User: The target is a flavin reductase family protein from Euryhalocaulis.

Target sequence: MDFTDRDYRDALARYTTGVTVVTAAGEDGGGAGITVNSFSSISLDPPLVSWSLGRDSKRFELFGKADNFAVNVLAHEQEVLAKTMAETTSLDSAAPWEPAKNGAPWILGAVTRLACETYKRVEAGDHVIIIGQVVDYDHRDKPALTYYRSNYGRAESH

Starting nanobody, numbered sequentially along the chain: QVQLQESGGGLVQAGGSLRLSCAASGSISRINAMGWYRQAPGKQRELVAAINSAGITEYANSVKGRFTISRDNAANTVYLQMNSLKPEDTAVYYCNVFVITRGGKGETYWGQGTQVTVSS

Structure prediction before any mutation:
């Protein structure tokens, strides 16, 4: 089947997602981040999650080789942060953070924060699926940021 | 090793104001973020406000518009201006400082806690 890139991306964009910033500490101890909407839970035992990293990302070297990282599920008011970390690497210029137990940055104000150790990397076309084992987490009761048809929104339950 | 000196708490009537301060001293290589958490009896410690070295802030929703965090980087001091105080703001307030060490690892330091009591 022959796909046009734009139409296919438009079809995929109709699946509403949350928004995360995946974070890691750089060699200088500064925070680095990358906005993704590909986060998924996988397993409860062991506790596994995944996200996808583009092979052509400028941040591929940092995140593709990271043994420790964090996943920060963004709150609805963190739209500016989501936009910033989609385009730039430096978390220190974008948001205050604190170290998780594994040293990866936990962004202050996020809805859910996961500290992860890289479990497996799976090549998948033009991406690598990064699977992390969750070693610590917290969460708080806030509406999450959503992404639908290239628009940010707010998650609320009926 | 980092030492934190907190001040500014106390008893205040609802609608009043208080200003908390926290000065960090000692063997400080690089302060990344400073902030305030609070804990009321029987409750979990929660973020109130934080500010990083670039001046970017985060506030708990319950205090937005009423509290303002600021920092003096030269003095390694963080301030929390607390206006329009409510009885629900009654808690012990803890200064928190996140320092990046020379090896690139982060260390977190906590103040002793400062009681804030807001009476109706």
């Amino acid at each position: 089947m022959d796909f046009t890139d734009r139409d296919y991306r438009d079809a995929l964009a109709r699946y509403t997602t949350g928004v995360t910033v995946v974070t890691a500490a750089g060699e200088d101890g500064g925070g680095a981040g990358i906005t993704v909407n590909s986060f998924s839970s996988i397993s409860l035992d062991p506790p596994l999650v995944s996200w996808s990293l583009g092979r052509d990302s400028k941040r591929f070297e940092l995140f593709g080789k990271a043994d420790n990282f964090a996943v920060n599920v963004l709150a609805h008011e963190q739209e500016v942060l989501a936009k910033t970390m989609a385009e730039t690497t430096s978390l220190d210029s974008a948001a205050p953070w604190e170290p998780a137990k594994n040293g990866a940055p936990w962004i202050l104000g996020a809805v859910t924060r996961l500290a992860c150790e890289t479990y497996k990397r799976v090549e998948a076309g033009d991406h690598v699926i990064i699977i992390g084992q969750v070693v610590d987490y917290d969460h708080r009761d806030k509406p999450a940021l959503t992404y639908y048809r290239s628009n940010y929104g707010r998650a609320e339950s009926h | 090793q980092v030492q934190l000196q907190e001040s500014g708490g106390g008893l205040v009537q609802a609608g009043g104001s208080l200003r908390l301060s926290c000065a960090a001293s000692g063997s400080i290589s690089r302060i990344n973020a400073m902030g305030w958490y609070r804990q009321a009896p029987g409750k979990q410690r929660e973020l109130v406000a934080a500010i990083n070295s670039a001046g970017i802030t985060e506030y708990a929703n319950s205090v937005k518009g009423r509290f303002t965090i600021s920092r003096d980087n030269a003095a390694n001091t963080v301030y929390l201006q607390m206006n329009s105080l409510k009885p629900e703001d009654t808690a012990v307030y803890y200064c928190n400082v996140f320092v990046i060490t020379r090896g690139g690892k982060g260390e977190t330091y906590w103040g002793q806690g400062t009681q804030v009591t807001v009476s109706s």

Expert: All structures and outcomes here are computed rather than measured, so experiments could show different effects on binding.

User: What does N32H do in the binder's CDR1?

Expert: This variant is predicted to bind much more weakly than the starting design. The binder's Asn32 only grazes the target's Asp92 and Trp97, yet with histidine there is no reliable placement on the target. A rigid ring may fit poorly where a small amide sits. The starting design remains the current lead.

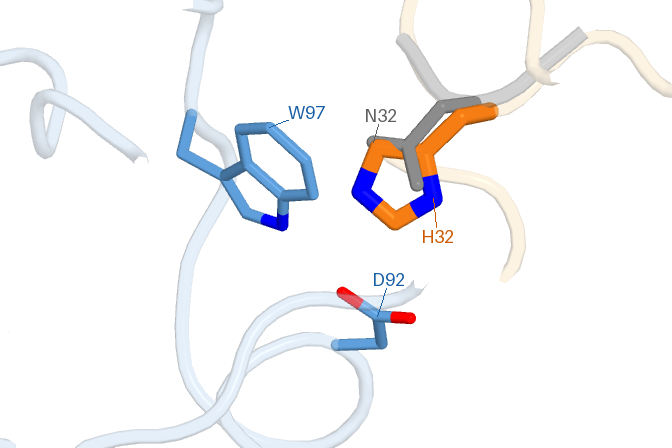
N32H near the target's Asp92 and Trp97, with the old side chain in gray, the new one in orange and target residues in blue. The close-ups each come from a single predicted structure, whose polar contacts are dashed; some don't hold up in repeat predictions, and the text doesn't count them.

User: How about E58D, in CDR2?

Expert: It underperforms badly in silico and is dropped. The binder's Glu58 rests against the target's Leu108 and Gly109, while the aspartate variant has no dependable bound position. Aspartate keeps the charge but is one carbon shorter, which suggests that reach matters here.

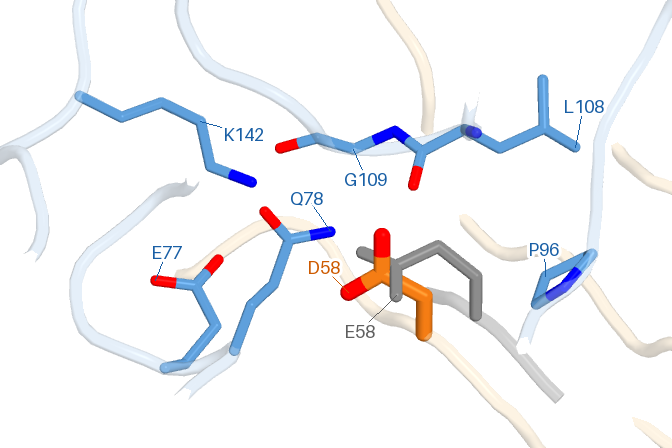
E58D with nearby target residues, including Pro96, Leu108 and Gly109.

User: And T108S, in CDR3?

Expert: Predicted binding is essentially unchanged. Threonine and serine at binder position 108 both just brush the target's Pro99, so threonine's extra methyl group seems to contribute little. The current lead keeps Thr108.

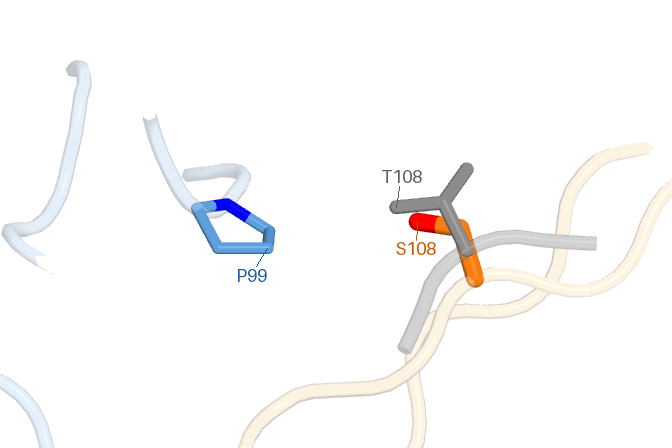
T108S beside the target's Pro99.

User: What happens with R30K, in CDR1?

Expert: The variant is expected to be a weaker binder, so arginine stays. The binder's Arg30 donates a hydrogen bond to the backbone of the target's Asp28, whereas lysine finds no lasting contact. The binder also loses the packing of Ile56 against the target's Ser93 and of Phe98 against the target's Glu98. Both side chains are positive, so arginine's longer reach and broad guanidinium group probably make the difference.

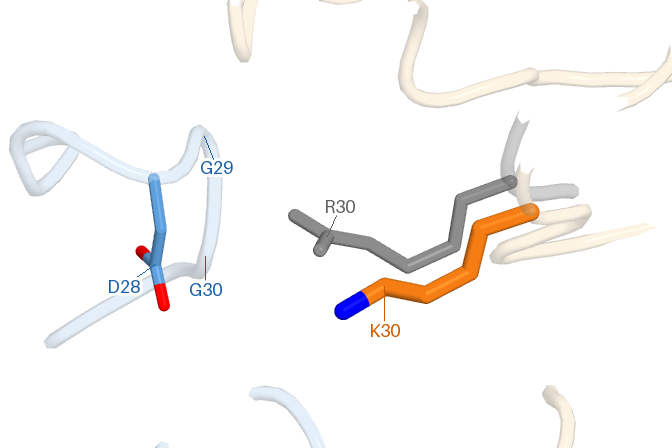
R30K with the target's Asp28, Gly29 and Gly30.

User: How does I56W fare in CDR2?

Expert: It is a far poorer predicted binder and is set aside. The binder's Ile56 lies against Ser93 and Ala94 in a target helix, and with tryptophan the complex has no convincing arrangement. These small target residues likely suit a compact hydrophobic partner better than a broad indole ring.

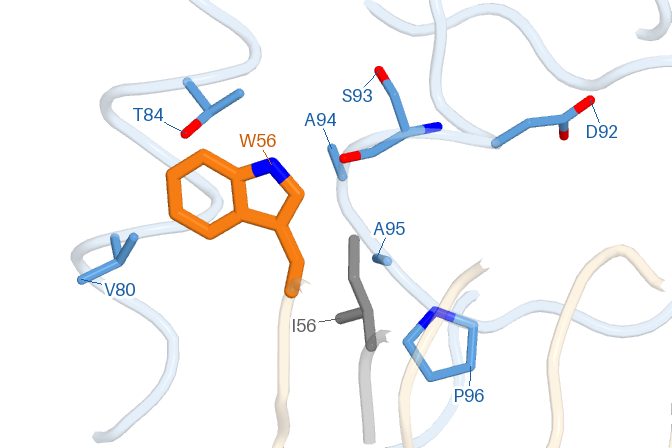
I56W with the surrounding target residues, including Ser93 and Ala94.

User: What about N52L in the same loop?

Expert: The variant is predicted to bind far more weakly, and Asn52 is kept. This binder asparagine hydrogen bonds to the backbone of the target's Asp92 and Ala95 and sits against Pro96. With leucine, the binder cannot be placed with confidence. Leucine is similar in size but cannot form side-chain hydrogen bonds, so it would plausibly leave those backbone groups without a partner.

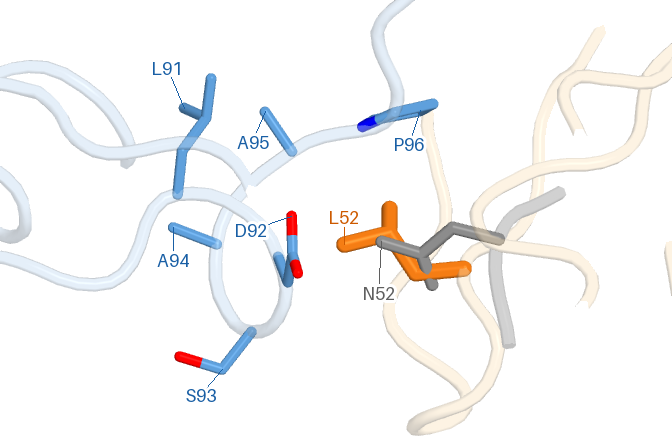
N52L with nearby target residues, including Asp92, Ala95 and Pro96.

User: What is the effect of F98W, in CDR3?

Expert: It underperforms the current lead in silico. The binder's Phe98 covers a target strand at Trp97, Glu98 and Pro99, while tryptophan keeps Trp97 and Pro99 but loses Glu98. Elsewhere, the binder's Leu47 gains contact with the target's Leu108, and the binder's Glu58 with Pro96. The larger ring may shift how the binder sits, and the added contacts do not compensate. The substitution is not kept.

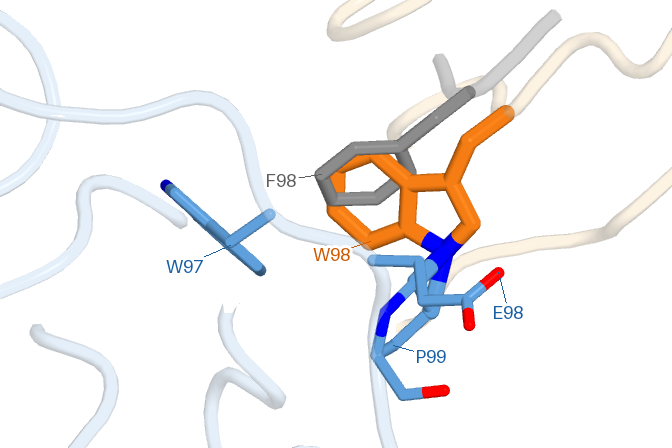
F98W against the target's Trp97, Glu98 and Pro99.

User: And A54K, in CDR2?

Expert: This variant is predicted to bind more tightly and becomes the current lead. The binder's Ala54 hardly reaches the target's Asp92, whereas lysine extends to form a hydrogen bond with the target's Ser93. A long polar side chain seems to suit this spot, and its positive charge may also complement the nearby aspartate.

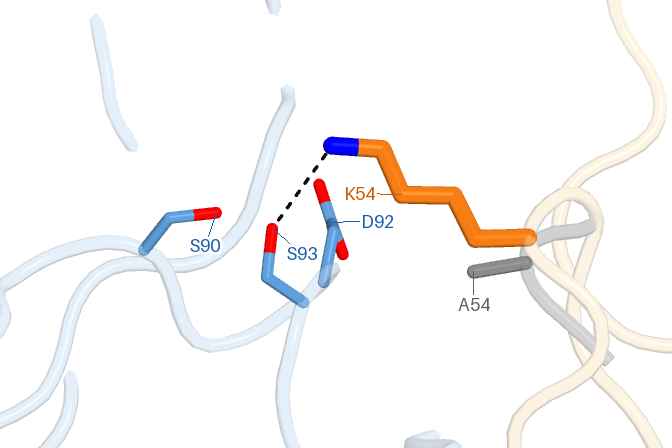
A54K near the target's Ser90, Asp92 and Ser93.

User: With Lys54 in place, what does A50W do in CDR2?

Expert: The result is expected to be a much weaker binder, so Ala50 stays. Its methyl group sits against the target's Pro96, and the tryptophan variant yields no trustworthy complex. Where alanine already makes contact, there is probably little room for anything so large.

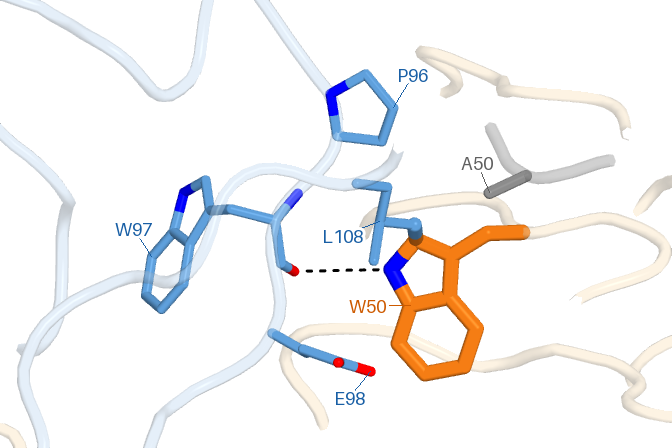
A50W with the target's Pro96, Trp97, Glu98 and Leu108.

User: How does G104S compare, in CDR3?

Expert: It is a poorer predicted binder than the current lead and is dropped. The binder's Gly104 skims the target's Asp28 and Gly29, but serine holds no consistent contact. The binder's Arg30 also loses its hydrogen bond to Asp28, and the binder's Leu47 replaces its Glu58 against the target's Leu108. Glycine may allow a loop shape that serine disfavors, with effects that spread across the interface.

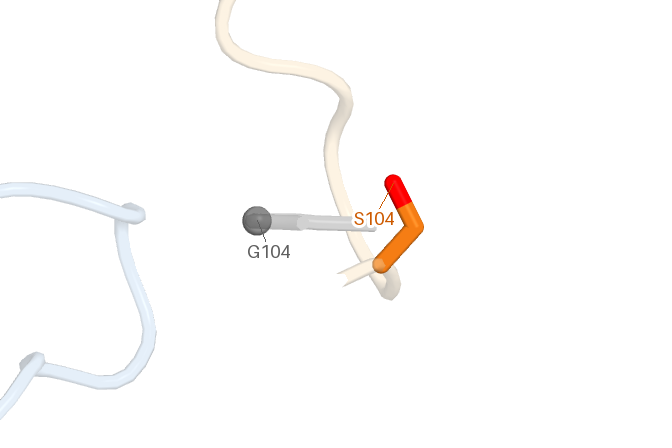
G104S with the old binder laid onto the new pose and no target residue close enough to be drawn.

User: What about T57R, in CDR2?

Expert: The variant is predicted to bind more weakly, so threonine is retained. The binder's Thr57 lightly touches the target's Pro96, and arginine makes no persistent contact. So small a change in contacts does not really explain the result.

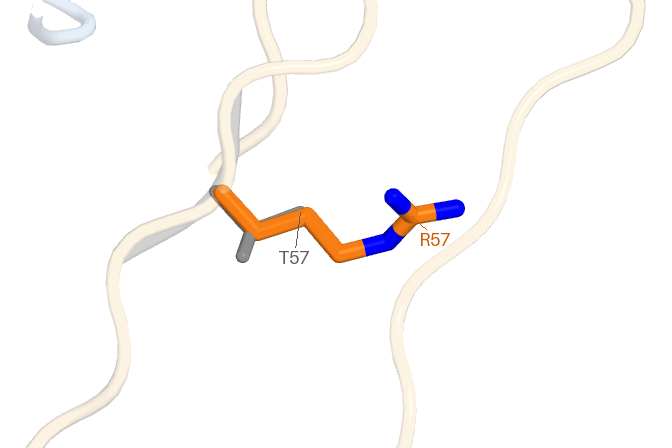
T57R, with no target residue close enough to be drawn.

User: Back in CDR1, what does N32Y do?

Expert: In silico it underperforms by a wide margin, and Asn32 stays. The binder asparagine's faint contact with the target's Asp92 and Trp97 gives way to a complex with no reliable arrangement, as with histidine. The two results suggest that this position is too confined for a ring.

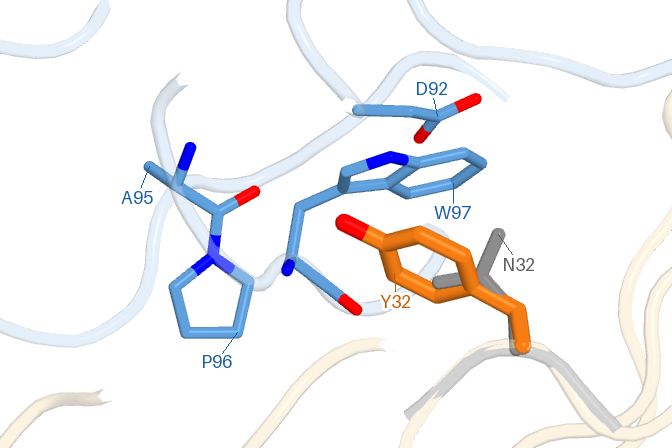
N32Y laid onto the earlier design's pose, with the target's Asp92, Ala95, Pro96 and Trp97.

User: And A33T, next door?

Expert: It outperforms the current lead in silico and takes its place, carrying Lys54 along. The binder's Ala33 only brushes the target's Pro96 and Trp97, while threonine forms a hydrogen bond with the Trp97 backbone. The binder's Phe98 loses contact with the target's Glu98, but a small hydroxyl side chain pairing with the strand's backbone appears to outweigh that.

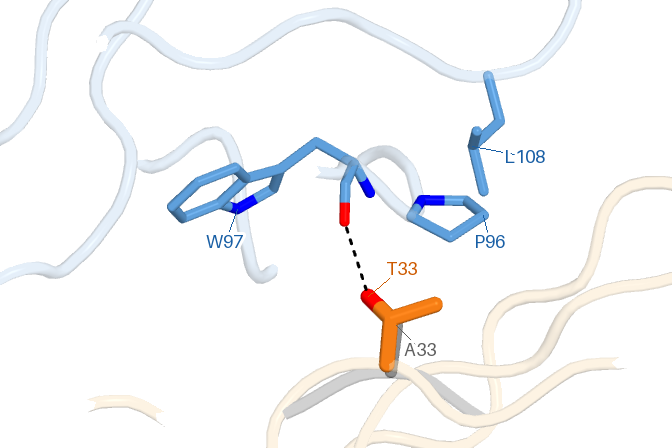
A33T with the target's Pro96, Trp97 and Leu108.

User: What happens with K54R, in CDR2?

Expert: It is predicted to bind about as tightly as the current lead, which keeps lysine. The binder's Lys54 hydrogen bonds to the target's Ser93, whereas arginine simply rests against it. The earlier gain over alanine may therefore owe more to length or positive charge than to that particular bond.

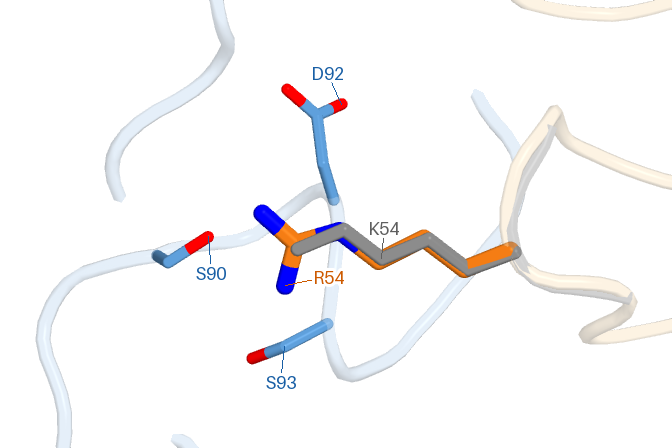
K54R near the target's Ser90, Asp92 and Ser93.

User: How does F98V fare in CDR3?

Expert: This variant is expected to be a stronger binder and becomes the current lead. In the preceding lead, the binder's Phe98 touches the target's Trp97 and Pro99; valine keeps both and regains the target's Glu98. The binder's Asn32 and Ile100 now also pack against Trp97, although Lys54 loses its hydrogen bond to the target's Ser93. Taken with the tryptophan result, this suggests that a smaller side chain lets neighboring binder residues settle closer to the strand.

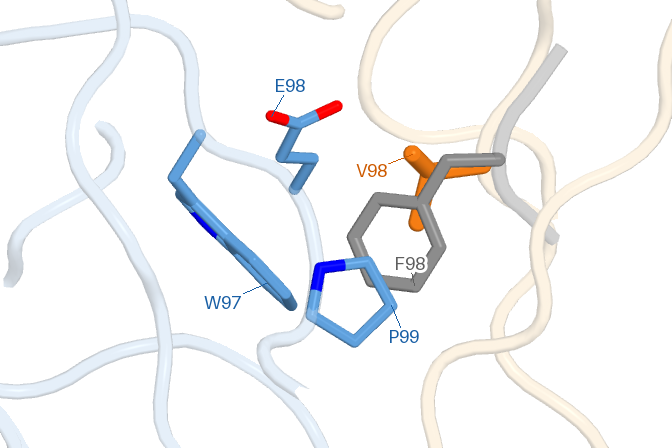
F98V against the target's Trp97, Glu98 and Pro99.

User: Which design is best overall?

Expert: The one combining A33T, A54K and F98V. It is predicted to bind much more tightly than the starting design, and its interface is modelled with confidence.

Final sequence: QVQLQESGGGLVQAGGSLRLSCAASGSISRINTMGWYRQAPGKQRELVAAINSKGITEYANSVKGRFTISRDNAANTVYLQMNSLKPEDTAVYYCNVVVITRGGKGETYWGQGTQVTVSS

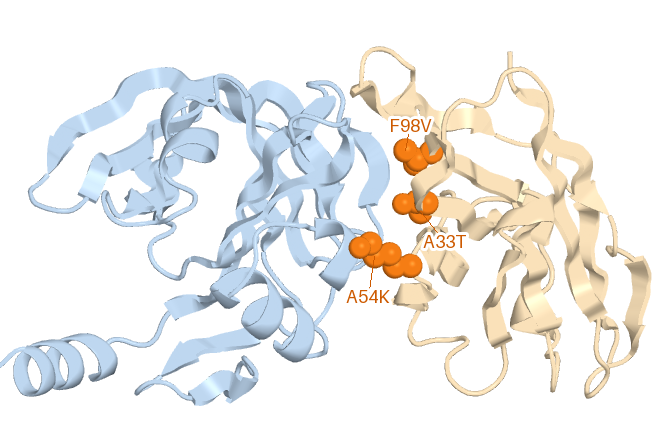
The whole final complex, with the target in pale blue, the binder in pale orange and the side chains that differ from the start as orange spheres.

User: What does this target want from a binder?

Expert: The predictions favor a close fit along the target's stretch from Asp92 to Pro99, with compact polar side chains supplying hydrogen bonds. The binder's Asn52 bonds to the backbone of Asp92 and Ala95, its Thr33 to the backbone of Trp97, and its Asn32 to Asp92. Packing comes from small or branched hydrophobic binder residues: Ala50 on Pro96, Ile56 on Ser93 and Ala94, Val98 on Trp97 through Pro99, and Ile100 on Gly29 and Trp97.

Around this core, reach appears to matter. The predictions favor arginine at binder position 30 for the target's Asp28 backbone, glutamate at 58 for the target's Pro96, Leu108 and Gly109, and a long positive side chain at 54. The framework's Tyr37 and Asn61 hydrogen bond to the target's Glu98 and Glu77, respectively, though neither is varied here.

On the binder, the predictions disfavor rings at 32, tryptophan at 50, 56 or 98, leucine at 52, arginine at 57 and serine in place of Gly104. Even the conservative-looking R30K and E58D weaken predicted binding, so keeping the charge is not enough at those positions.